User: The target is a GAF domain-containing protein from Desulfuromonadales, and the sequence may be one domain of it. GAF domains are a widespread family, often found in signalling proteins. The binder is a nanobody, numbered sequentially along its chain.
Target sequence: MKISDFCSRLEDRLATRAAGEGRIELVVQAVHKAFNVRPDEVALFTLDGATSVLCFLWPLKLRSSGFVPLSSSDSLAARTARDNRPYLNNRFASAQHASIFESIRLSNNQIGKPEPIQKIISAPLSIKGDVKGVIQVCRKGSDPAKAGPNFSPEELDALAEIARSIARYL
Starting nanobody: QVQLQESGGGLVQPGGSLRLSCAASGSTSGIFRMGWYRQVPGKERELVATITIFGSTRFADSARGRFTISRGNAKNTVYLQMNNLKPEDTAVYYCWSLSDFFDDTRTWGQGTQVTVSS

The predicted pose of the binder on its target:
Amino acid sequence: MKISDFCSRLEDRLATRAAGEGRIELVVQAVHKAFNVRPDEVALFTLDGATSVLCFLWPLKLRSSGFVPLSSSDSLAARTARDNRPYLNNRFASAQHASIFESIRLSNNQIGKPEPIQKIISAPLSIKGDVKGVIQVCRKGSDPAKAGPNFSPEELDALAEIARSIARYL
Amino acid sequence: QVQLQESGGGLVQPGGSLRLSCAASGSTSGIFRMGWYRQVPGKERELVATITIFGSTRFADSARGRFTISRGNAKNTVYLQMNNLKPEDTAVYYCWSLSDFFDDTRTWGQGTQVTVSS
């Protein structure tokens, strides 16, 4: 299967669902399997154009408490949205100020135990240059080896293409 | 309607290497994940390694650092390079594929025997 076929099949499923949680769950199920990560290693954000704030769509438990201004200097998601470009960081746990939001909010596994983000890819959900949100995929572990392999440039390009394909459905 | 053909199994001494190959044929345009399971008689199949169309890999702990997985240029062939083989790696190795990211039903190959013995 080529990336374009993957995106086309995912779009077909999204188009048959009403907007809301059903579409978010479809995206998470497709993405976590395609990158060999857990569902808690995927994050989805929507940009509230009126307030210029990124809000969590996924993980669900962060929706009520996980907000970051688009102007924030301590969030990779905010940077991704402002710059409208994808980012890759395979040494994320050693990143200091520019990524502390993700380190604090996303560093637990599915059962709530600490598991730091070691590697992350981040892509804007854009429609013709208009940023609607951000998608992130990470690999967590107590050290870089336990988190699994580095993300490749090809994986970043795949996430960026998926992000462009799904933006209008979220 | 996907057929998987394994090759490259055999007998090898401890510390040796083998390269397994799996070629997919038939309705292959939908395959997004391929990989390897292994089975010791009397035990359940266990994951060895998997790779996606994006090159994202995952390994069992027992394989990490000794095995590598890759896809061929056409993306319908998967390779398992097994180095520093141990007697506990002796098993039937099965290639498998997935074509639907909402259905976990696997297509399986016939298996290839790997025997690590002096």
Which part of the target does the nanobody face?

Reply: Mostly two helical stretches near the start of the target's chain. One carries Ile3, Asp5, Phe6, Arg9, Leu10 and Arg13; the other carries Leu26, Gln29, Ala30, Lys33, Ala34 and Phe35. Met1, Lys2 and Asn36 lie in loops beside them, while Glu154, Glu155 and Ala158 come from a later helix. The surface is therefore greasy in the middle, with charges of both signs around it. Nobody has made or tested any of these nanobodies: the structures are computed, and every effect on binding is a prediction.

User: The starting design is the first incumbent. What happens in the mutant with glycine 30 to tryptophan in CDR1 and arginine 58 to serine in CDR2?

Reply: The pair is predicted to be deleterious, so the incumbent stays. Glycine 30 makes only marginal contact with the target's Met1 and Arg9. Tryptophan packs against Arg9, and its backbone hydrogen-bonds there. Serine 58 still touches the target's Asn36, as arginine did. Phe32 of the nanobody loses its contact with Met1, but these changes don't clearly explain the result, and the two replacements can't be separated.

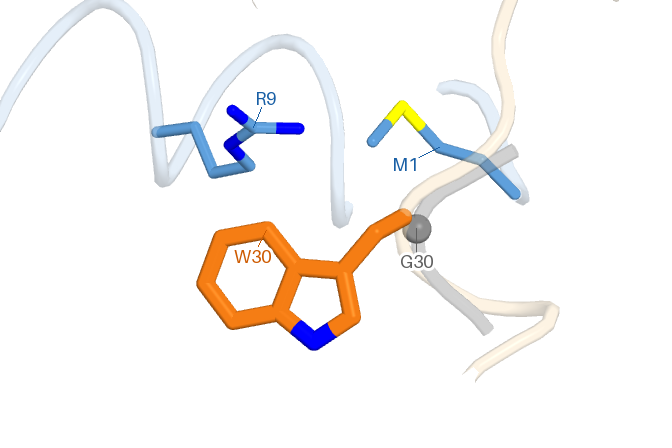
Glycine 30 to tryptophan, with the old side chain in gray, the new one in orange, and the target's Met1 and Arg9 in blue. Only one of the repeated predictions is pictured each time, with dashes for its possible hydrogen bonds; the text goes by what most predictions agree on, which may be fewer bonds.

User: Next, threonine 52 to asparagine, in CDR2?

Reply: This one is strongly disfavored by the calculation, and the incumbent is kept. Threonine's side chain hydrogen-bonds to the backbone of the target's Ala34 and also packs against that residue. Asparagine keeps the hydrogen bond and adds one to the backbone of Phe35, but loses the packing. Nearby, the nanobody's Ile53 lets go of Met1 and Phe6. A likely reason is that asparagine, being more polar and lacking threonine's methyl group, suits the greasy Ala34 less well.

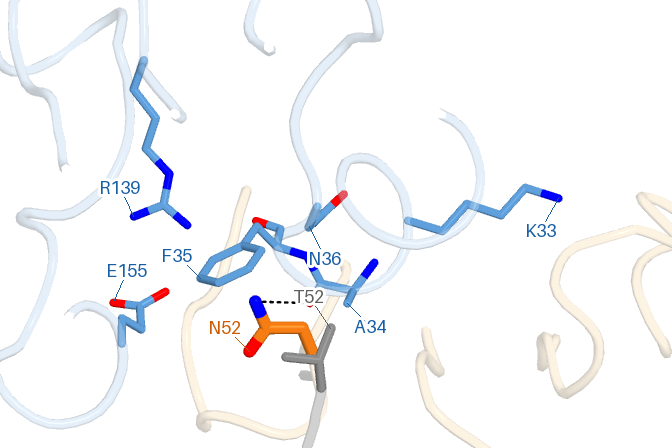
Threonine 52 to asparagine, beside the target's Lys33, Ala34, Phe35, Asn36, Arg139 and Glu155.

User: And isoleucine 51 to phenylalanine, its neighbor in CDR2?

Reply: The modelled interaction gets much weaker, and the incumbent remains. Isoleucine 51 only grazes the target's Asn36, and phenylalanine holds no lasting contact at all. The differences appear around it: the nanobody's Phe54 loses Phe6, and Ser56 loses its backbone hydrogen bond to Asn36. Perhaps the larger ring disturbs the loop that carries these residues.

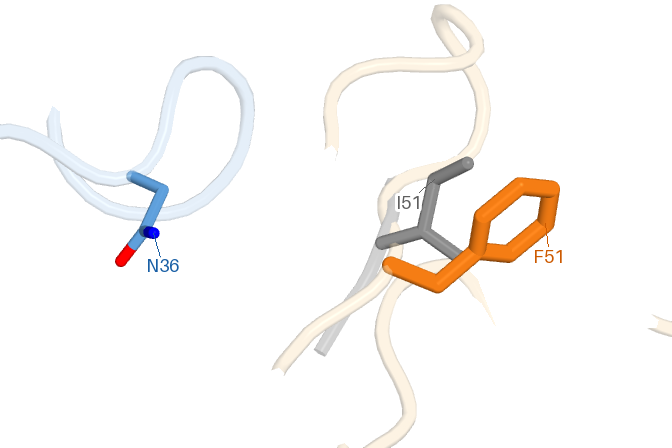
Isoleucine 51 to phenylalanine, with the target's Asn36.

User: What about aspartate 104 to glutamine, in CDR3?

Reply: That is predicted to weaken binding, so the incumbent holds. Aspartate 104 forms a salt bridge with the target's Lys33. Glutamine still rests against the lysine, but it has no charge to offer. Losing that attraction between opposite charges is the probable cause, although the backbone hydrogen bond from the nanobody's Ser99 to Arg9 disappears too.

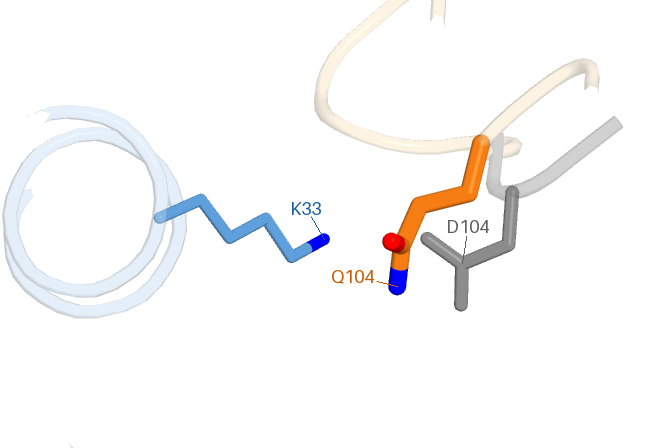
Aspartate 104 to glutamine, next to the target's Lys33.

User: Isoleucine 31 to tryptophan, in CDR1?

Reply: Predicted to be neutral, and the incumbent is unchanged. Isoleucine 31 pairs with the target's Met1 through a backbone-to-backbone hydrogen bond. With tryptophan that bond is gone and only a faint contact with Met1 remains, while the nanobody's Phe32 gains Phe6 and Ala34. The gains may offset the loss.

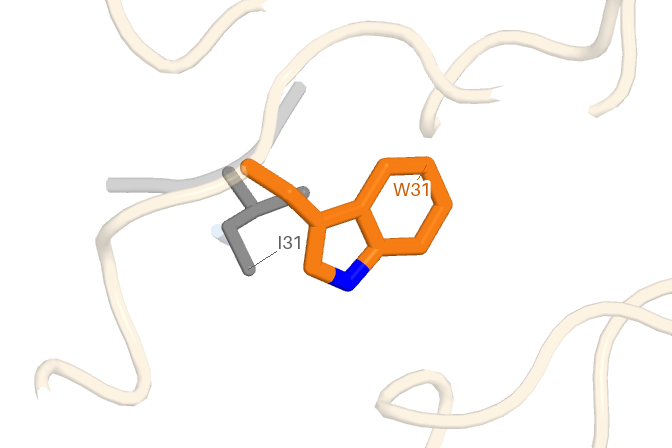
Isoleucine 31 to tryptophan, where no target residue is close enough to be drawn.

User: Then phenylalanine 101 to arginine, in CDR3?

Reply: This mutant is predicted to be highly deleterious, and the incumbent stays. Phenylalanine 101 lies among the target's Phe6, Arg9, Leu10 and Ala30, and its backbone hydrogen-bonds to Lys33. Arginine keeps Phe6 and Arg9 but loses the other contacts, including the hydrogen bond. It also brings a positive charge close to Arg9, which is positive itself. A charged side chain in a greasy spot, near a like charge, is a reasonable explanation.

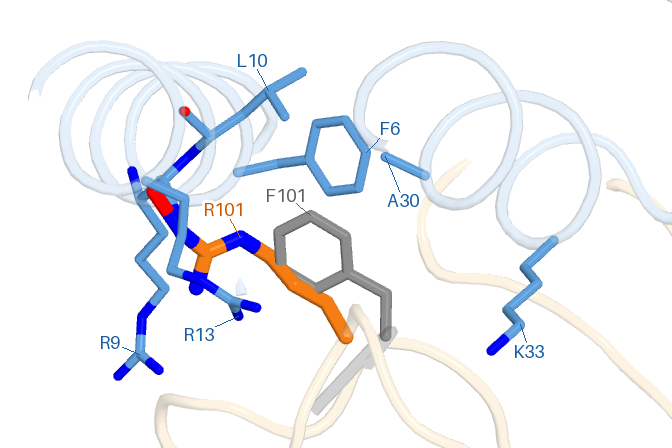
Phenylalanine 101 to arginine, among the target's Phe6, Arg9, Leu10, Arg13, Ala30 and Lys33.

User: Phenylalanine 54 to alanine, in CDR2?

Reply: The calculation favors it, and this mutant becomes the incumbent. Phenylalanine 54 packs against the target's Ile3, Phe6, Ala34, Phe35, Ala158 and Ile162, whereas alanine keeps only Ala34 and Phe35. Elsewhere, the nanobody's Ser29 reaches Asp5, Ile31 packs against Met1, and Phe32 moves from Met1 to Phe6. Fewer contacts at position 54 would not suggest a gain. Possibly the small side chain lets the surrounding loops settle better, but the contacts don't prove it.

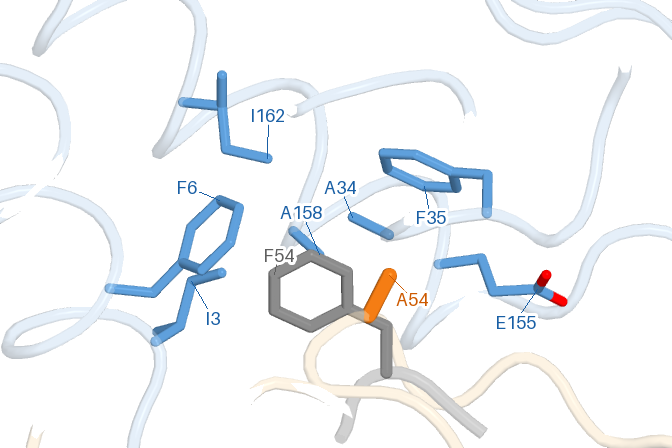
Phenylalanine 54 to alanine, with the target's Ile3, Phe6, Ala34, Phe35, Glu155, Ala158 and Ile162.

User: On that new incumbent, what do phenylalanine 32 to tyrosine in CDR1 and isoleucine 53 to valine in CDR2 do together?

Reply: Together they are predicted to strengthen binding, and the double mutant takes over as the incumbent. Tyrosine 32 touches the target's Phe6 and Lys33, just as phenylalanine did. Valine 53 keeps all of isoleucine's neighbors: Met1, Lys2, Ile3, Phe6 and Ala34. Both replacements preserve the character of the side chain, one aromatic and one greasy. The contacts hardly change, so they don't show where the gain comes from or which replacement deserves the credit.

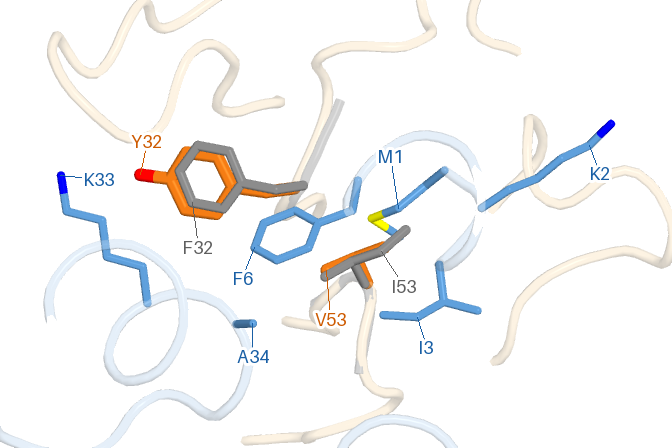
Isoleucine 53 to valine and phenylalanine 32 to tyrosine, with the target's Met1, Lys2, Ile3, Phe6, Lys33 and Ala34.

User: Now phenylalanine 102 to isoleucine, in CDR3?

Reply: The modelled interaction gets stronger, and this mutant is carried forward as the incumbent. Phenylalanine 102 packs against the target's Arg13, Leu26 and Gln29; isoleucine keeps the first two and gives up Gln29. The nanobody's Arg33 also loses a hydrogen bond to the backbone of Lys33. The contact list alone doesn't account for the improvement, though a compact greasy side chain is a natural partner for Leu26.

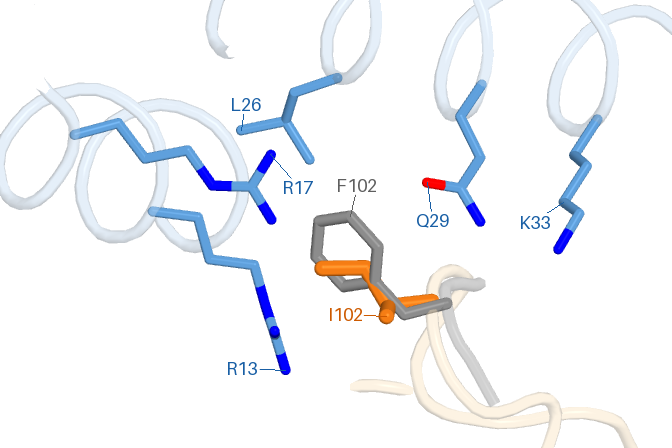
Phenylalanine 102 to isoleucine, near the target's Arg13, Arg17, Leu26, Gln29 and Lys33.

User: Serine 29 to asparagine, in CDR1?

Reply: It makes no real difference in the prediction, so the incumbent stays. Serine 29 sits against the target's Asp5, and asparagine does the same. Both are polar and uncharged, which fits the flat result.

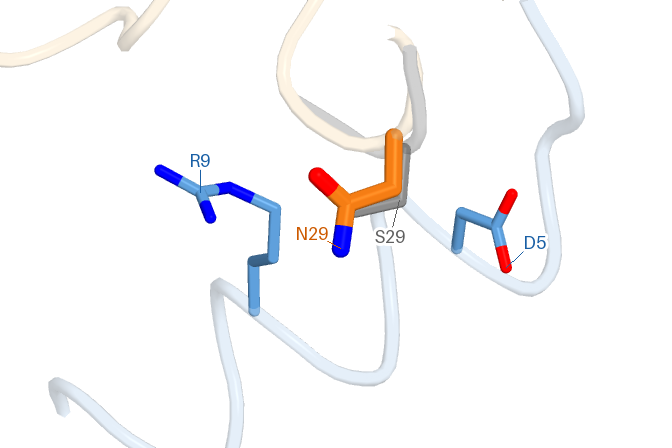
Serine 29 to asparagine, with the target's Asp5 and Arg9.

User: Tyrosine 32 to histidine, combined with aspartate 104 to asparagine?

Reply: This pair is disfavored by the calculation, and the incumbent survives. Histidine 32 still packs against the target's Phe6 and Lys33. Asparagine 104 replaces the salt bridge to Lys33 with an uncharged hydrogen bond. The lost charge is a plausible contributor, in line with the earlier glutamine mutant, but histidine's share can't be isolated.

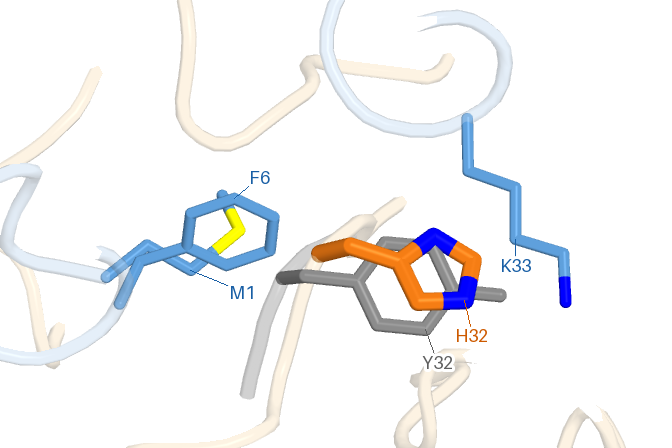
Tyrosine 32 to histidine, beside the target's Met1, Phe6 and Lys33.

User: Valine 53 to glutamine, in CDR2?

Reply: A large loss is predicted, and the incumbent is retained. Valine 53 nestles among the target's Met1, Lys2, Ile3, Phe6 and Ala34; glutamine holds on to Met1 alone. The nanobody's Phe101 also loses its backbone hydrogen bond to Gln29. The likely reason is polarity: glutamine is a poor match for a mostly greasy pocket.

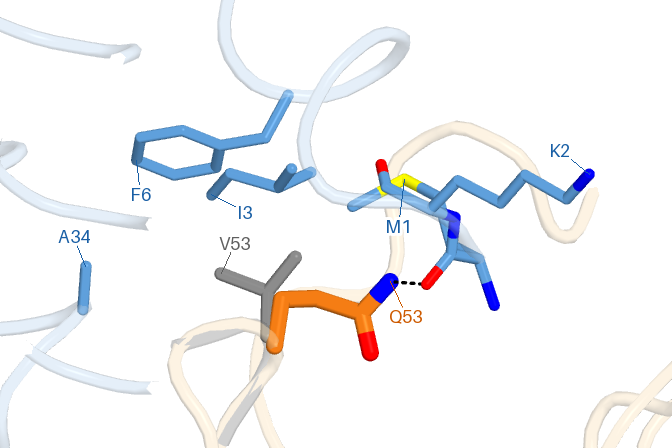
Valine 53 to glutamine, among the target's Met1, Lys2, Ile3, Phe6 and Ala34.

User: Back at position 29, what about serine to threonine?

Reply: Predicted to be neutral, leaving the incumbent in place. Threonine packs against the target's Asp5 as serine does. The extra methyl group apparently neither helps nor hurts.

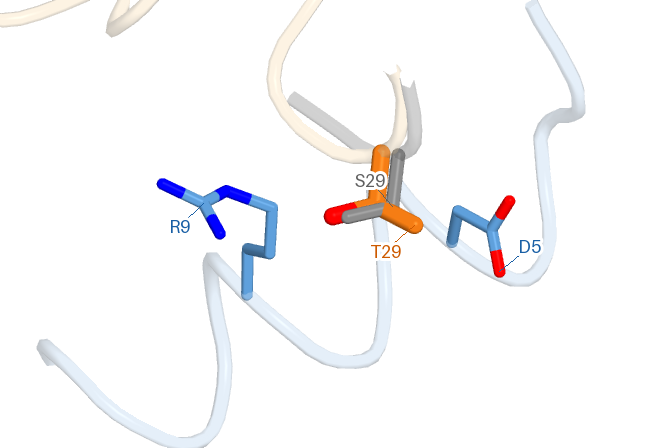
Serine 29 to threonine, with the target's Asp5 and Arg9.

User: Tyrosine 32 to histidine again, this time with arginine 58 to tryptophan?

Reply: The mutant is predicted to be deleterious, and the incumbent stands. Histidine 32 again keeps the target's Phe6 and Lys33. Arginine 58 hydrogen-bonds to Asn36, while tryptophan only brushes against it. Losing that polar link may matter, but histidine is present in both weaker pairs and was never tried alone, so the blame stays shared.

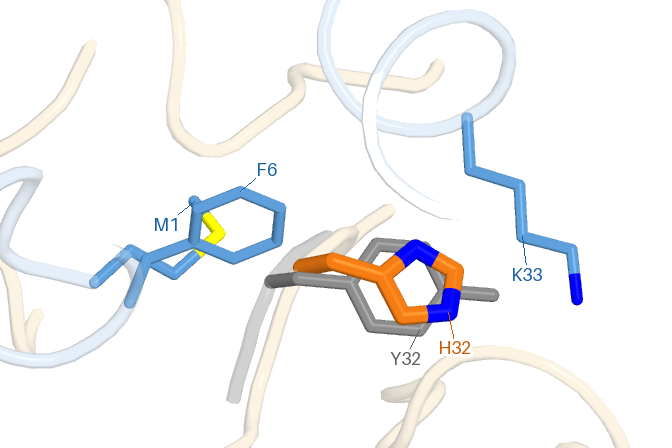
Tyrosine 32 to histidine, shown with the target's Met1, Phe6 and Lys33.

User: Phenylalanine 101 to tryptophan, in CDR3?

Reply: Binding is predicted to stay about the same, and the incumbent is kept. Tryptophan holds the target's Phe6, Leu10, Gln29 and Ala30, adds Arg9, Arg13 and Lys33, and gives up Leu26. Its backbone keeps the hydrogen bond to Lys33 but not the one to Gln29. Another large aromatic seems to do the same job, unlike arginine.

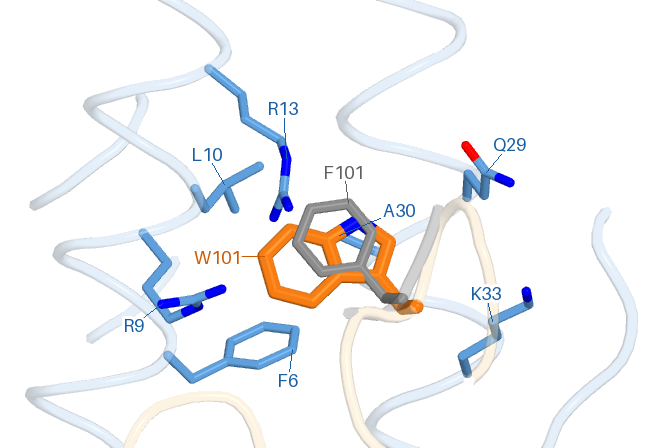
Phenylalanine 101 to tryptophan, with the target's Phe6, Arg9, Leu10, Arg13, Gln29, Ala30 and Lys33.

User: And serine 29 to alanine with arginine 33 to lysine, both in CDR1?

Reply: The calculation sees no meaningful change, so the incumbent remains. Alanine 29 still packs against the target's Asp5, and lysine 33 keeps arginine's hydrogen bond to Asn36. Preserved contacts fit a neutral outcome, although opposing small effects could be hidden in the pair.

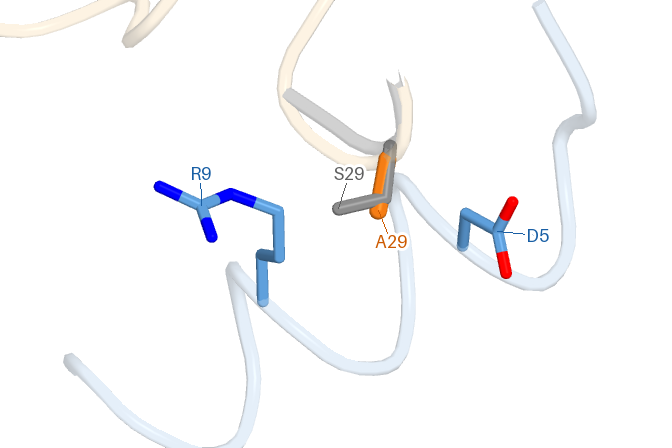
Serine 29 to alanine, near the target's Asp5 and Arg9.

User: Which nanobody is the overall best, then?

Reply: The incumbent that came from phenylalanine 102 to isoleucine. It also carries alanine 54, tyrosine 32 and valine 53, and its predicted binding is far better than the starting design's.
Final nanobody: QVQLQESGGGLVQPGGSLRLSCAASGSTSGIYRMGWYRQVPGKERELVATITVAGSTRFADSARGRFTISRGNAKNTVYLQMNNLKPEDTAVYYCWSLSDFIDDTRTWGQGTQVTVSS

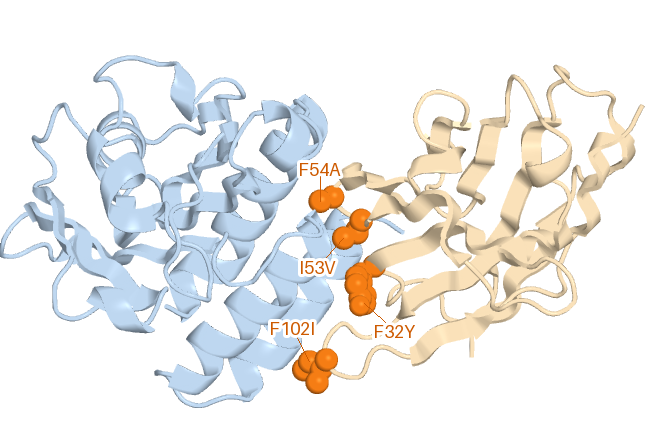
The whole complex, with the target in pale blue, the nanobody in pale orange, and the side chains that differ from the start as orange spheres.

User: So what does this target want from a binder?

Reply: The predictions favor greasy side chains at the center. Position 101 wants a large aromatic against Phe6, Leu10 and Ala30: phenylalanine and tryptophan do equally well, and arginine fails badly. Position 53 wants a branched greasy residue among Met1, Ile3 and Phe6; valine serves, and glutamine is to be avoided. Isoleucine is preferred to phenylalanine at 102, beside Leu26, and alanine to phenylalanine at 54, so bigger is not always better.

Around that center, specific polar partners matter. Position 104 should keep its negative charge facing Lys33, since glutamine is predicted to be worse and asparagine was worse in a pair. Threonine 52 is best left alone against Ala34, as is isoleucine 51, even though it scarcely meets the target. At 58, arginine looks sensible opposite Asn36, but both of its replacements came in pairs, so that advice is tentative. The same caution applies to avoiding histidine at 32 and tryptophan at 30.

Position 29 is tolerant: asparagine and threonine are neutral there, as is alanine alongside lysine 33. Position 31 accepts tryptophan. The final model also shows salt bridges from the nanobody's Asp100 to Arg13, and from its Arg71 and Lys75 to Glu154. None of those three was varied, so their importance remains an open question.